Biochemist: A leucine on one of the target's helices sits ringed by hydrophobic side chains from our nanobody. The target is a VRR-NUC domain-containing protein from Micrococcaceae.

Target sequence: MTVKTTKDVHPVLQWDERTFQKMVVDAARLLGYRQIYHTHNSKRSQPGFPDLVLVSTARKRTLFVELKTMTGKVSPYQEEWIGALREAGQEAVILRPSDWRSRRVHAILSGEEVLCA

Starting nanobody: QVQLVESGGGLVQAGDSLRLSCAASGRTSSVAFMGWFRQALGKEREFVAVIFWINGYPYYTDSVKGRFTISRDNAKNTVYLQMNSLKPEDTAVYYCARKDFDSSTDSSLDDDGLYWGQGTQVTVSS

Predicted starting complex, target first:
């Protein structure tokens, strides 16, 4: 197996998905998303549904979030779900730890960045 | 096990600044975030600002963004809240809060586990 050298030693970029999910969920709770649904792998459902659904009644907002590590691959099923949700007028996004480092996660959760067309 | 001691509250006039401090004692290396919540008379406690410990990144509630700055001193296990351009609506008891990074204790809910200080009063008169 080829060992890949990272260009960036920033600790955030090294996060595994579980750590990244915990950080996003904590930030969402702080920013007023009081209903948070963690999707689970289920053989009874279509593959590729986003990892998180975040709801804030105060902000009148629902977010569908797929989480990936910096190297994690987005499956065609996940791309199809994200695309369909967006076409249906929903805010859906794929996030990586670089989005935390750039503060894009904060911008999305705070409403400074809106994801609908 | 963890004790949080706030200081720096007081009575000031609108437009003034205050700096709050919160020192954490007790032994743990698993801090997820530390910061501040506030509770005005007759209202629910609300989020003000936290700093995520792993990367030092701050988060703020909308009403204080641009006026308040949270910072930390890792060597002293202390967080600070610099409150500039204070308004009467900032009047509240300010509570230091800490959440530890421990997913096994909170199981599937993972929504509580905050440690709280005793609070420090901030009063902003017009």
């Amino acid at each position: 197996m080829t060992v890949k050298t990272t260009k960036d030693v920033h600790p955030v970029l090294q996060w595994d998905e579980r750590t990244f999910q915990k950080m996003v969920v904590d930030a969402a709770r702080l920013l007023g998303y009081r209903q948070i649904y963690h999707t689970h792998n289920s053989k009874r459902s279509q593959p590729g549904f986003p990892d998180l659904v975040l709801v804030s009644t105060a902000r009148k907002r629902t977010l569908f979030v797929e989480l990936k590590t910096m190297t994690g691959k987005v499956s065609p099923y996940q791309e199809e779900w994200i695309g369909a949700l967006r076409e249906a007028g929903q805010e859906a996004v794929i996030l990586r730890p670089s989005d935390w480092r750039s503060r894009r996660v904060h911008a999305i959760l705070s409403g400074e960045e809106v994801l609908c067309a | 096990q963890v004790q949080l001691v706030e200081s720096g509250g007081g009575l000031v006039q609108a437009g003034d600044s205050l700096r709050l401090s919160c020192a954490a004692s007790g032994r743990t290396s698993s801090v997820a975030f530390m910061g501040w919540f506030r509770q005005a008379l007759g209202k629910e406690r609300e989020f003000v600002a936290v700093i995520f410990w792993i990367n030092g990144y701050p988060y703020y509630t909308d009403s204080v963004k641009g006026r308040f700055t949270i910072s930390r001193d890792n060597a002293k296990n202390t967080v600070y809240l610099q409150m500039n351009s204070l308004k009467p609506e900032d009047t509240a008891v300010y509570y230091c809060a800490r959440k530890d990074f421990d997913s096994s204790t909170d199981s599937s809910l993972d929504d509580d586990g905050l440690y709280w200080g005793q609070g420090t009063q901030v009063t902003v008169s017009s």

How should I read the results?

Structural biologist: Every structure and binding outcome here is a computer prediction, with nothing measured. Numbering is sequential along each chain rather than by an antibody scheme. Mutations are always in the nanobody, each made on the best design so far, the template.

Biochemist: What do N55F and D111E do together?

Structural biologist: Asn55 in CDR2 rests against target Val12, while Asp111 in CDR3 has no stable partner. Predicted affinity decreases sharply, and no reliable binding mode emerges. Phenylalanine may be too bulky at 55, though neither mutation is tested alone.

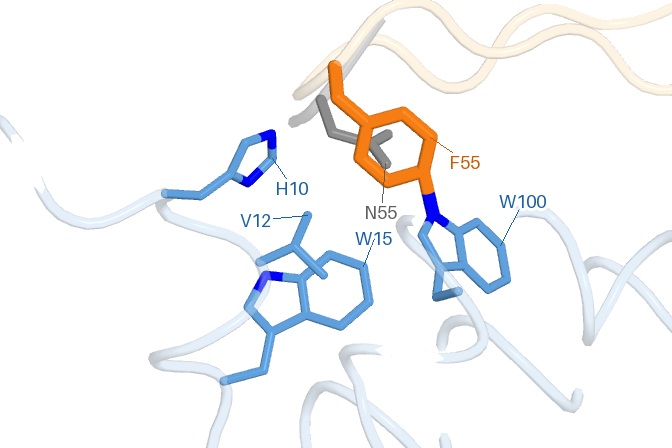
N55F near target His10, Val12, Trp15 and Trp100, with the old side chain gray, the new one orange and target residues blue. These views use one predicted model apiece and draw its polar contacts as dashes; a bond that most other predictions lack is treated as absent in the text.

Biochemist: And Y57R with Y59I, both in CDR2?

Structural biologist: Tyr57 lies against target Arg101 and hydrogen-bonds to its backbone; Tyr59 touches target Ala27, Leu31, Trp100 and His106. Predicted affinity is far lower, with no dependable placement. Arginine may repel the target's arginines, and isoleucine probably cannot span the tyrosine's patch.

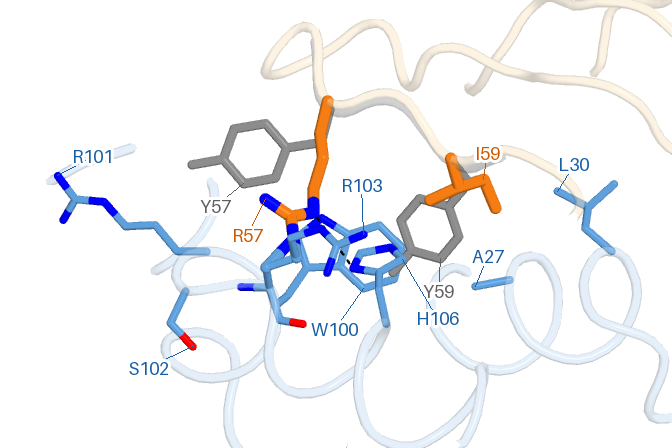
Y57R and Y59I near target Ala27, Trp100, Arg101, Arg103 and His106.

Biochemist: What about I54F with Y57D?

Structural biologist: Ile54 in CDR2 touches target Trp15, and Tyr57 holds target Arg101. The pair is predicted to be neutral, so the template stays. Phe54 reaches target Pro11 as well as Trp15, and Asp57 forms a salt bridge with target Arg103. These gains may offset losing the tyrosine.

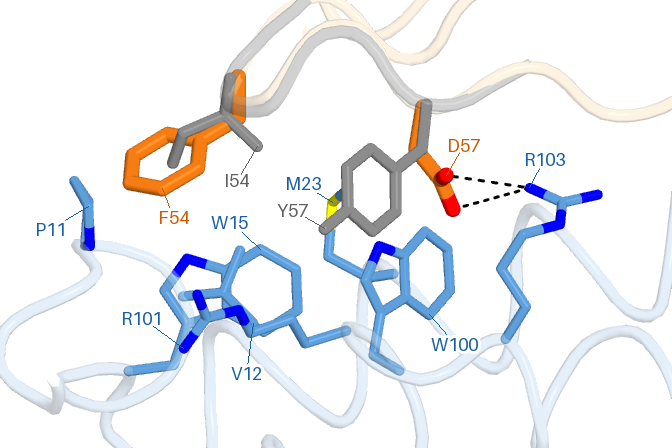
I54F and Y57D near target Pro11, Trp15, Arg101 and Arg103.

Biochemist: How does Y59Q with F101R fare?

Structural biologist: Tyr59 covers the patch around target Leu31, and Phe101 in CDR3 leans on target Lys22. This design is predicted to diminish binding greatly, leaving the complex uncertain. Glutamine offers less nonpolar surface, and arginine would bring positive charge toward a lysine; either could be responsible.

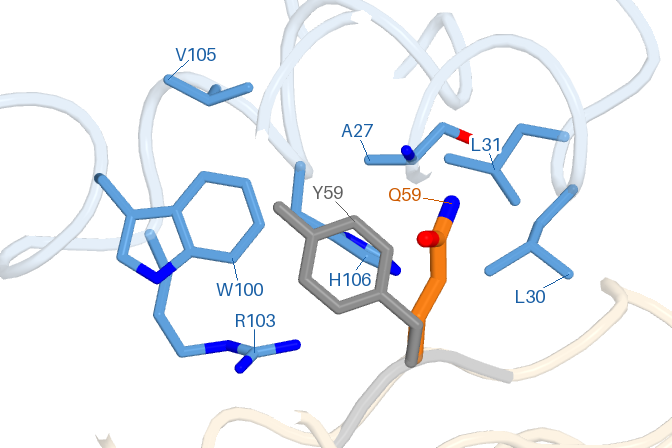
Y59Q overlaid on the template's pose, near target Ala27, Leu31, Trp100 and His106.

Biochemist: And D112E alone?

Structural biologist: Asp112 in CDR3 makes no lasting contact with the target. Predicted affinity is essentially unchanged, and the mutation is not kept. Glutamate finds no partner either and preserves the charge.

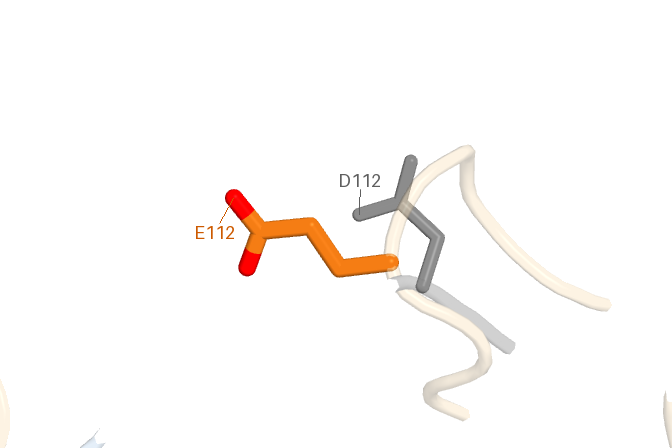
D112E, with no target residue close enough to draw.

Biochemist: What happens with F52Y and Y59K?

Structural biologist: Phe52 in CDR2 nestles among target Met23, Ala27, Trp100 and that ringed leucine, Leu30. Tyr59 shares Ala27 and Trp100 with it. The combination is predicted to be strongly deleterious, and its geometry is unresolved. A hydroxyl or a charge could be costly to bury on this largely nonpolar surface.

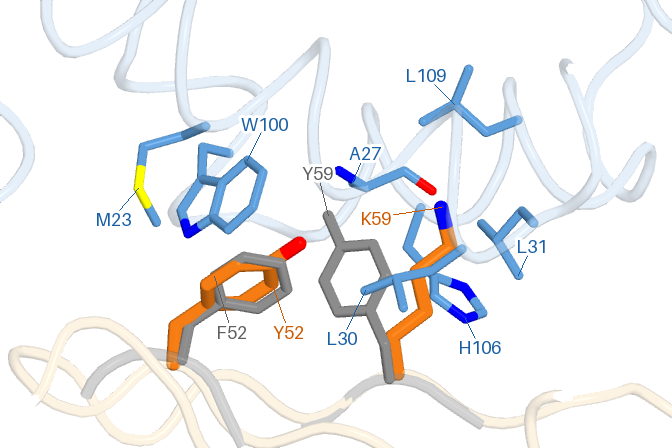
F52Y and Y59K overlaid on the template's pose, near target Met23, Ala27, Leu30 and Trp100.

Biochemist: What about Y57K with F101L?

Structural biologist: The original rings touch target Arg101 and Lys22, respectively. Predicted affinity decreases steeply, with no trustworthy arrangement to inspect. As with Y57R, positive charge near target Arg101 and Arg103 is a suspect, but both designs carry another mutation.

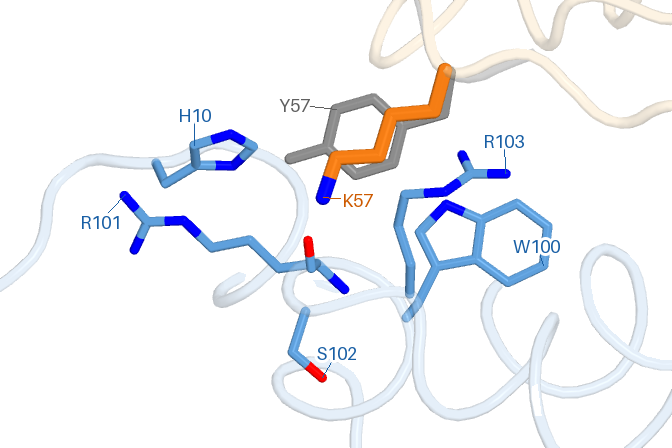
Y57K overlaid on the template's pose, near target Trp100, Arg101 and Arg103.

Biochemist: And F52N by itself?

Structural biologist: This replaces the ring lying between target Leu30 and Trp100. Predicted affinity is much lower, and the nanobody has no convincing placement. Here the loss belongs to position 52, probably because a small polar amide cannot fill that hydrophobic space.

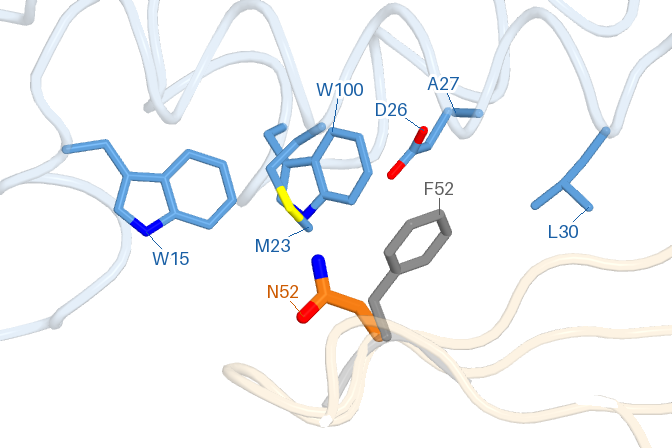
F52N overlaid on the template's pose, near target Met23, Ala27, Leu30 and Trp100.

Biochemist: How about F52L with F101E?

Structural biologist: Phe52 fills that same space, while Phe101 meets target Lys22. Together they are predicted to diminish binding severely, and no clear complex forms. Leucine is still hydrophobic, so the ring's size or flatness may matter, although F101E could also explain the loss.

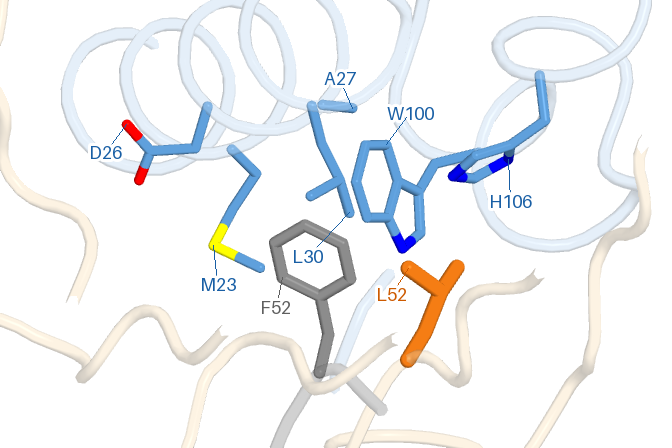
F52L near target Met23, Ala27, Leu30 and Trp100.

Biochemist: What do V50F and K99L give?

Structural biologist: Val50 in CDR2 touches target Leu30. Lys99 in CDR3 forms a salt bridge with target Asp26, though it also lies near the positive target Arg29. Predicted affinity is far lower, and the new contacts are uncertain. Phenylalanine may crowd Leu30, and leucine cannot keep the bridge.

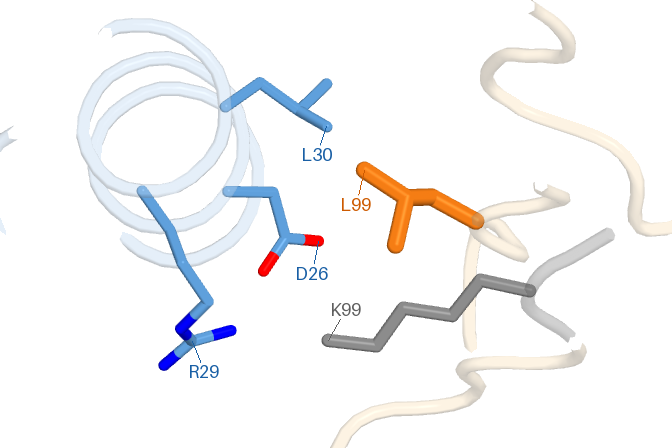
K99L near target Asp26, Arg29 and Leu30.

Biochemist: And N55D alone?

Structural biologist: Asn55 rests against target Val12. Predicted affinity increases, and this becomes the template. Asp55 keeps that contact and adds a hydrogen bond to target Trp100. Nearly the same size as asparagine, it plausibly makes a better acceptor for the indole NH without crowding anything.

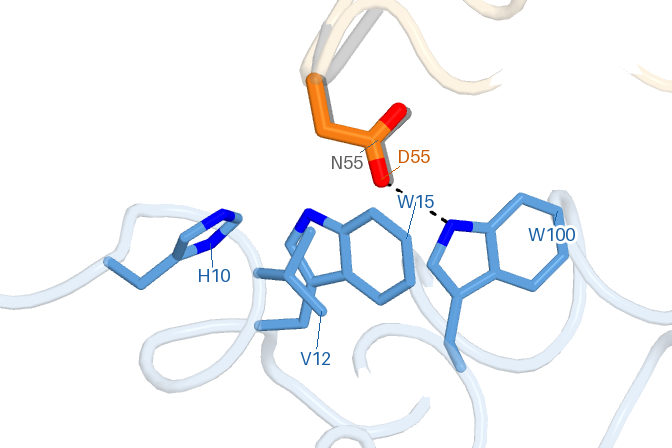
N55D near target His10, Val12, Trp15 and Trp100.

Biochemist: What about D55G with S103V?

Structural biologist: Asp55 engages target Val12 and Trp100, while Ser103 in CDR3 has no regular partner. Predicted affinity decreases, so Asp55 stays. Gly55 only grazes target His10 and Val12, and Val103 remains unengaged. The lost hydrogen bond and packing are the likely cost.

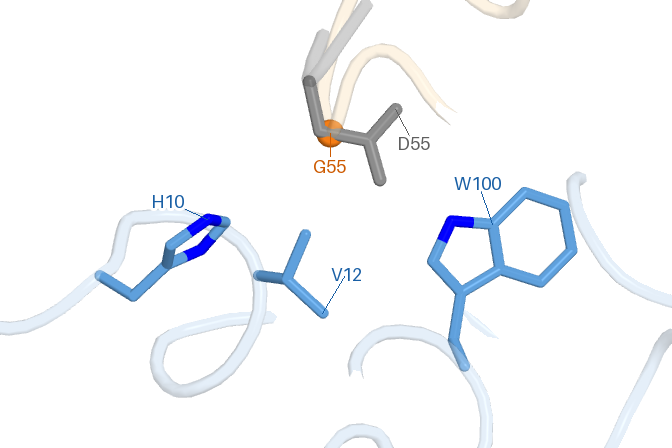
D55G near target His10, Val12 and Trp100.

Biochemist: How does F33R fare?

Structural biologist: Phe33 in CDR1 lies over target Asp26 and Leu30. The mutation is predicted to be highly deleterious, leaving no credible binding mode. Arginine could in principle pair with Asp26, but covering Leu30 with a ring seems to matter more.

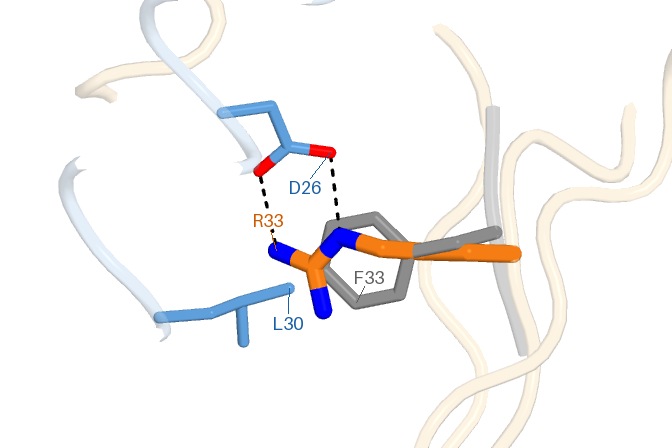
F33R near target Asp26 and Leu30.

Biochemist: And F33M with F101R?

Structural biologist: Phe33 has those same partners, and in this template Phe101 touches target Lys22 and Met23. Predicted affinity decreases greatly, with the interface undefined. Flexible methionine may replace the ring poorly, but F101R also appears in an earlier large loss, so the blame cannot be divided.

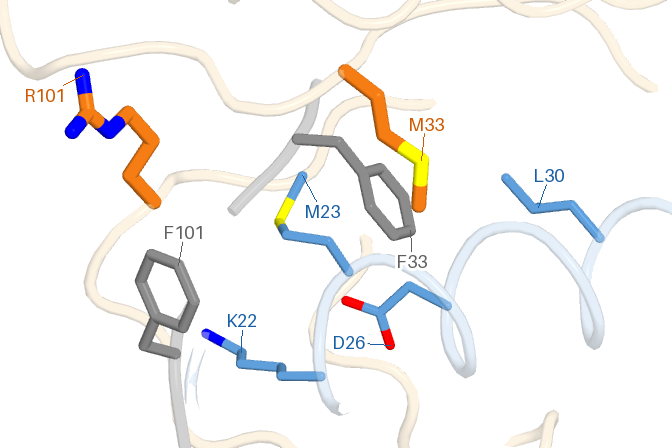
F33M and F101R near target Lys22, Met23, Asp26 and Leu30.

Biochemist: What does D111G do?

Structural biologist: Asp111 has no persistent target contact. The change is predicted to be neutral and is left behind. Glycine makes none either, suggesting this side chain contributes little.

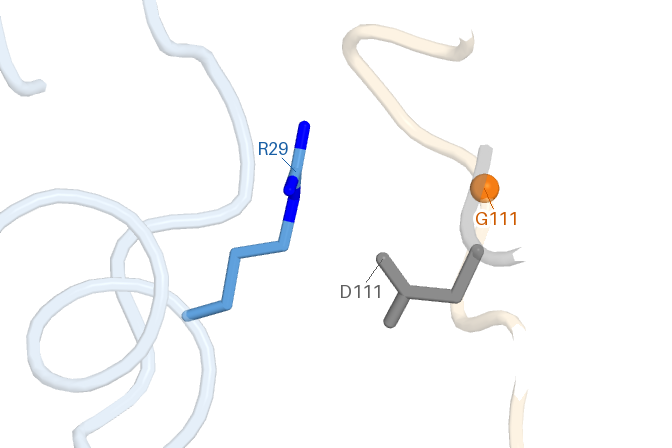
D111G near target Arg29.

Biochemist: What about I54V with Y57M?

Structural biologist: Ile54 touches target Trp15, and Tyr57 now lies along target Trp100, Arg101 and Arg103. The pair is predicted to boost binding, and both join the template. Val54 and Met57 keep those partners, while the nanobody's framework Phe47 gains contact with target Leu31. Slimmer side chains may let the surfaces settle together, though neither mutation can be credited alone.

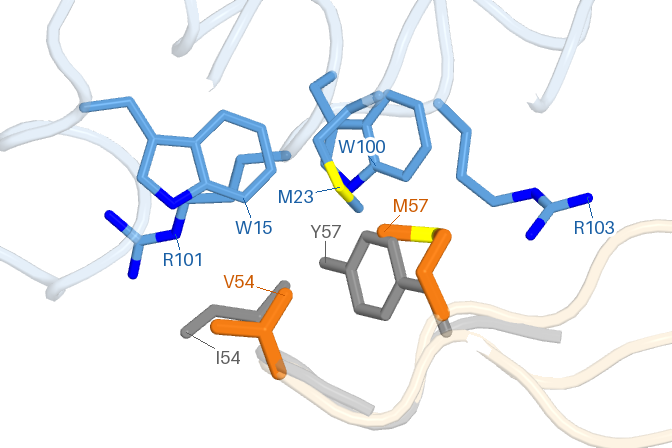
I54V and Y57M near target Trp15, Trp100, Arg101 and Arg103.

Biochemist: And G56E with D112E?

Structural biologist: Neither Gly56 in CDR2 nor Asp112 touches the target consistently. Predicted affinity is higher, so both mutations are carried forward. Neither glutamate finds a stable partner, and Phe47 loses its contact with target Leu31, so the contacts do not explain the gain. D112E's neutrality on the starting template points tentatively to G56E.

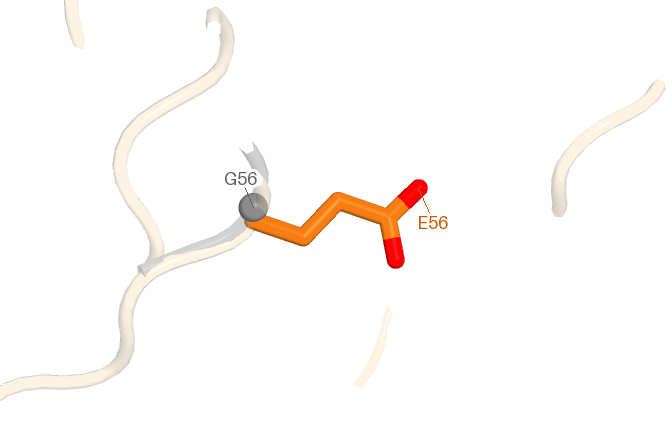
G56E, with no target residue close enough to draw.

Biochemist: How does A32M with D110R fare?

Structural biologist: Ala32 in CDR1 and Asp110 in CDR3 both lack regular target partners. Predicted affinity stays about level, and the template stands. Met32 reaches target Lys22, Met23 and Asp26, while Arg110 stays unengaged. The nanobody's Phe101 regains target Lys22, but its Phe33 and Phe52 lose target Asp26, so gains and losses may cancel.

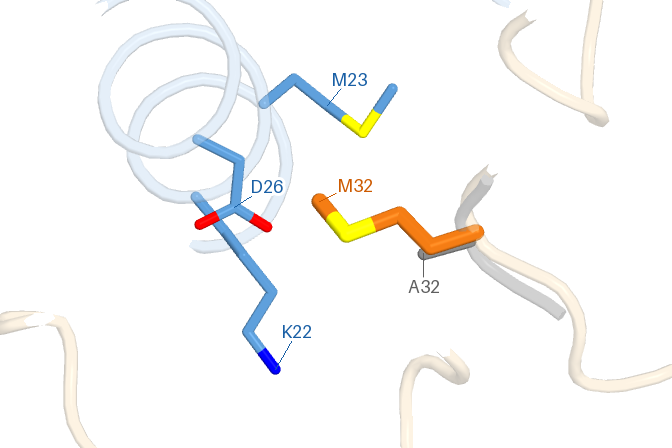
A32M near target Lys22, Met23 and Asp26.

Biochemist: Which design is best overall?

Structural biologist: The one carrying I54V, N55D, G56E, Y57M and D112E. Its predicted affinity is far higher than the starting nanobody's, and its interface is modelled with confidence.

Final sequence: QVQLVESGGGLVQAGDSLRLSCAASGRTSSVAFMGWFRQALGKEREFVAVIFWVDEMPYYTDSVKGRFTISRDNAKNTVYLQMNSLKPEDTAVYYCARKDFDSSTDSSLDDEGLYWGQGTQVTVSS

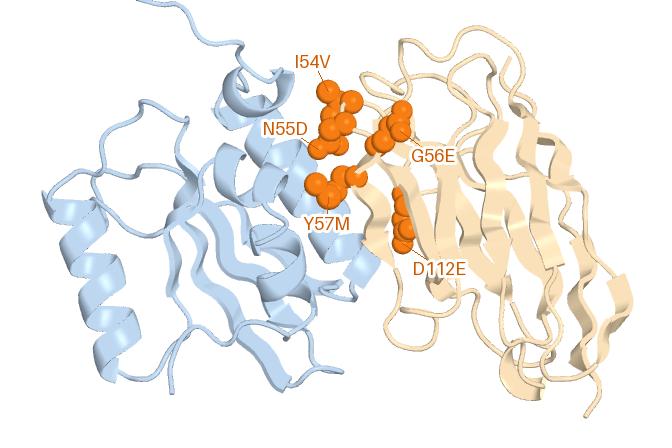
The whole final complex, with the target pale blue, the nanobody pale orange and side chains that differ from the start as orange spheres.

Biochemist: So what does this target want from a binder?

Structural biologist: The predictions favor a hydrophobic cradle for target Leu30, built from the nanobody's Phe33, Phe37, Phe47, Val50 and Phe52, with Tyr59 alongside, hydrogen-bonding to the backbone of target His106. The case for keeping the rings is clearest at 33 and 52, since 59 changes only in pairs.

At the rim, they favor a compact acceptor at 55 for target Trp100, and the modest hydrophobic pair Val54 and Met57 against target Trp15, Trp100 and the nearby arginines. The nanobody's glutamates at 56 and 112 are favored together, for unclear reasons. Its Asp62, Lys65 and Lys99 retain salt bridges to target Arg59, Glu112 and Asp26, respectively, though none is tested alone.

They disfavor polar or charged replacements for the core rings and, less certainly, large rings at 50 or 55, glycine at 55, positive charge at 57 and replacement of the nanobody's Phe101.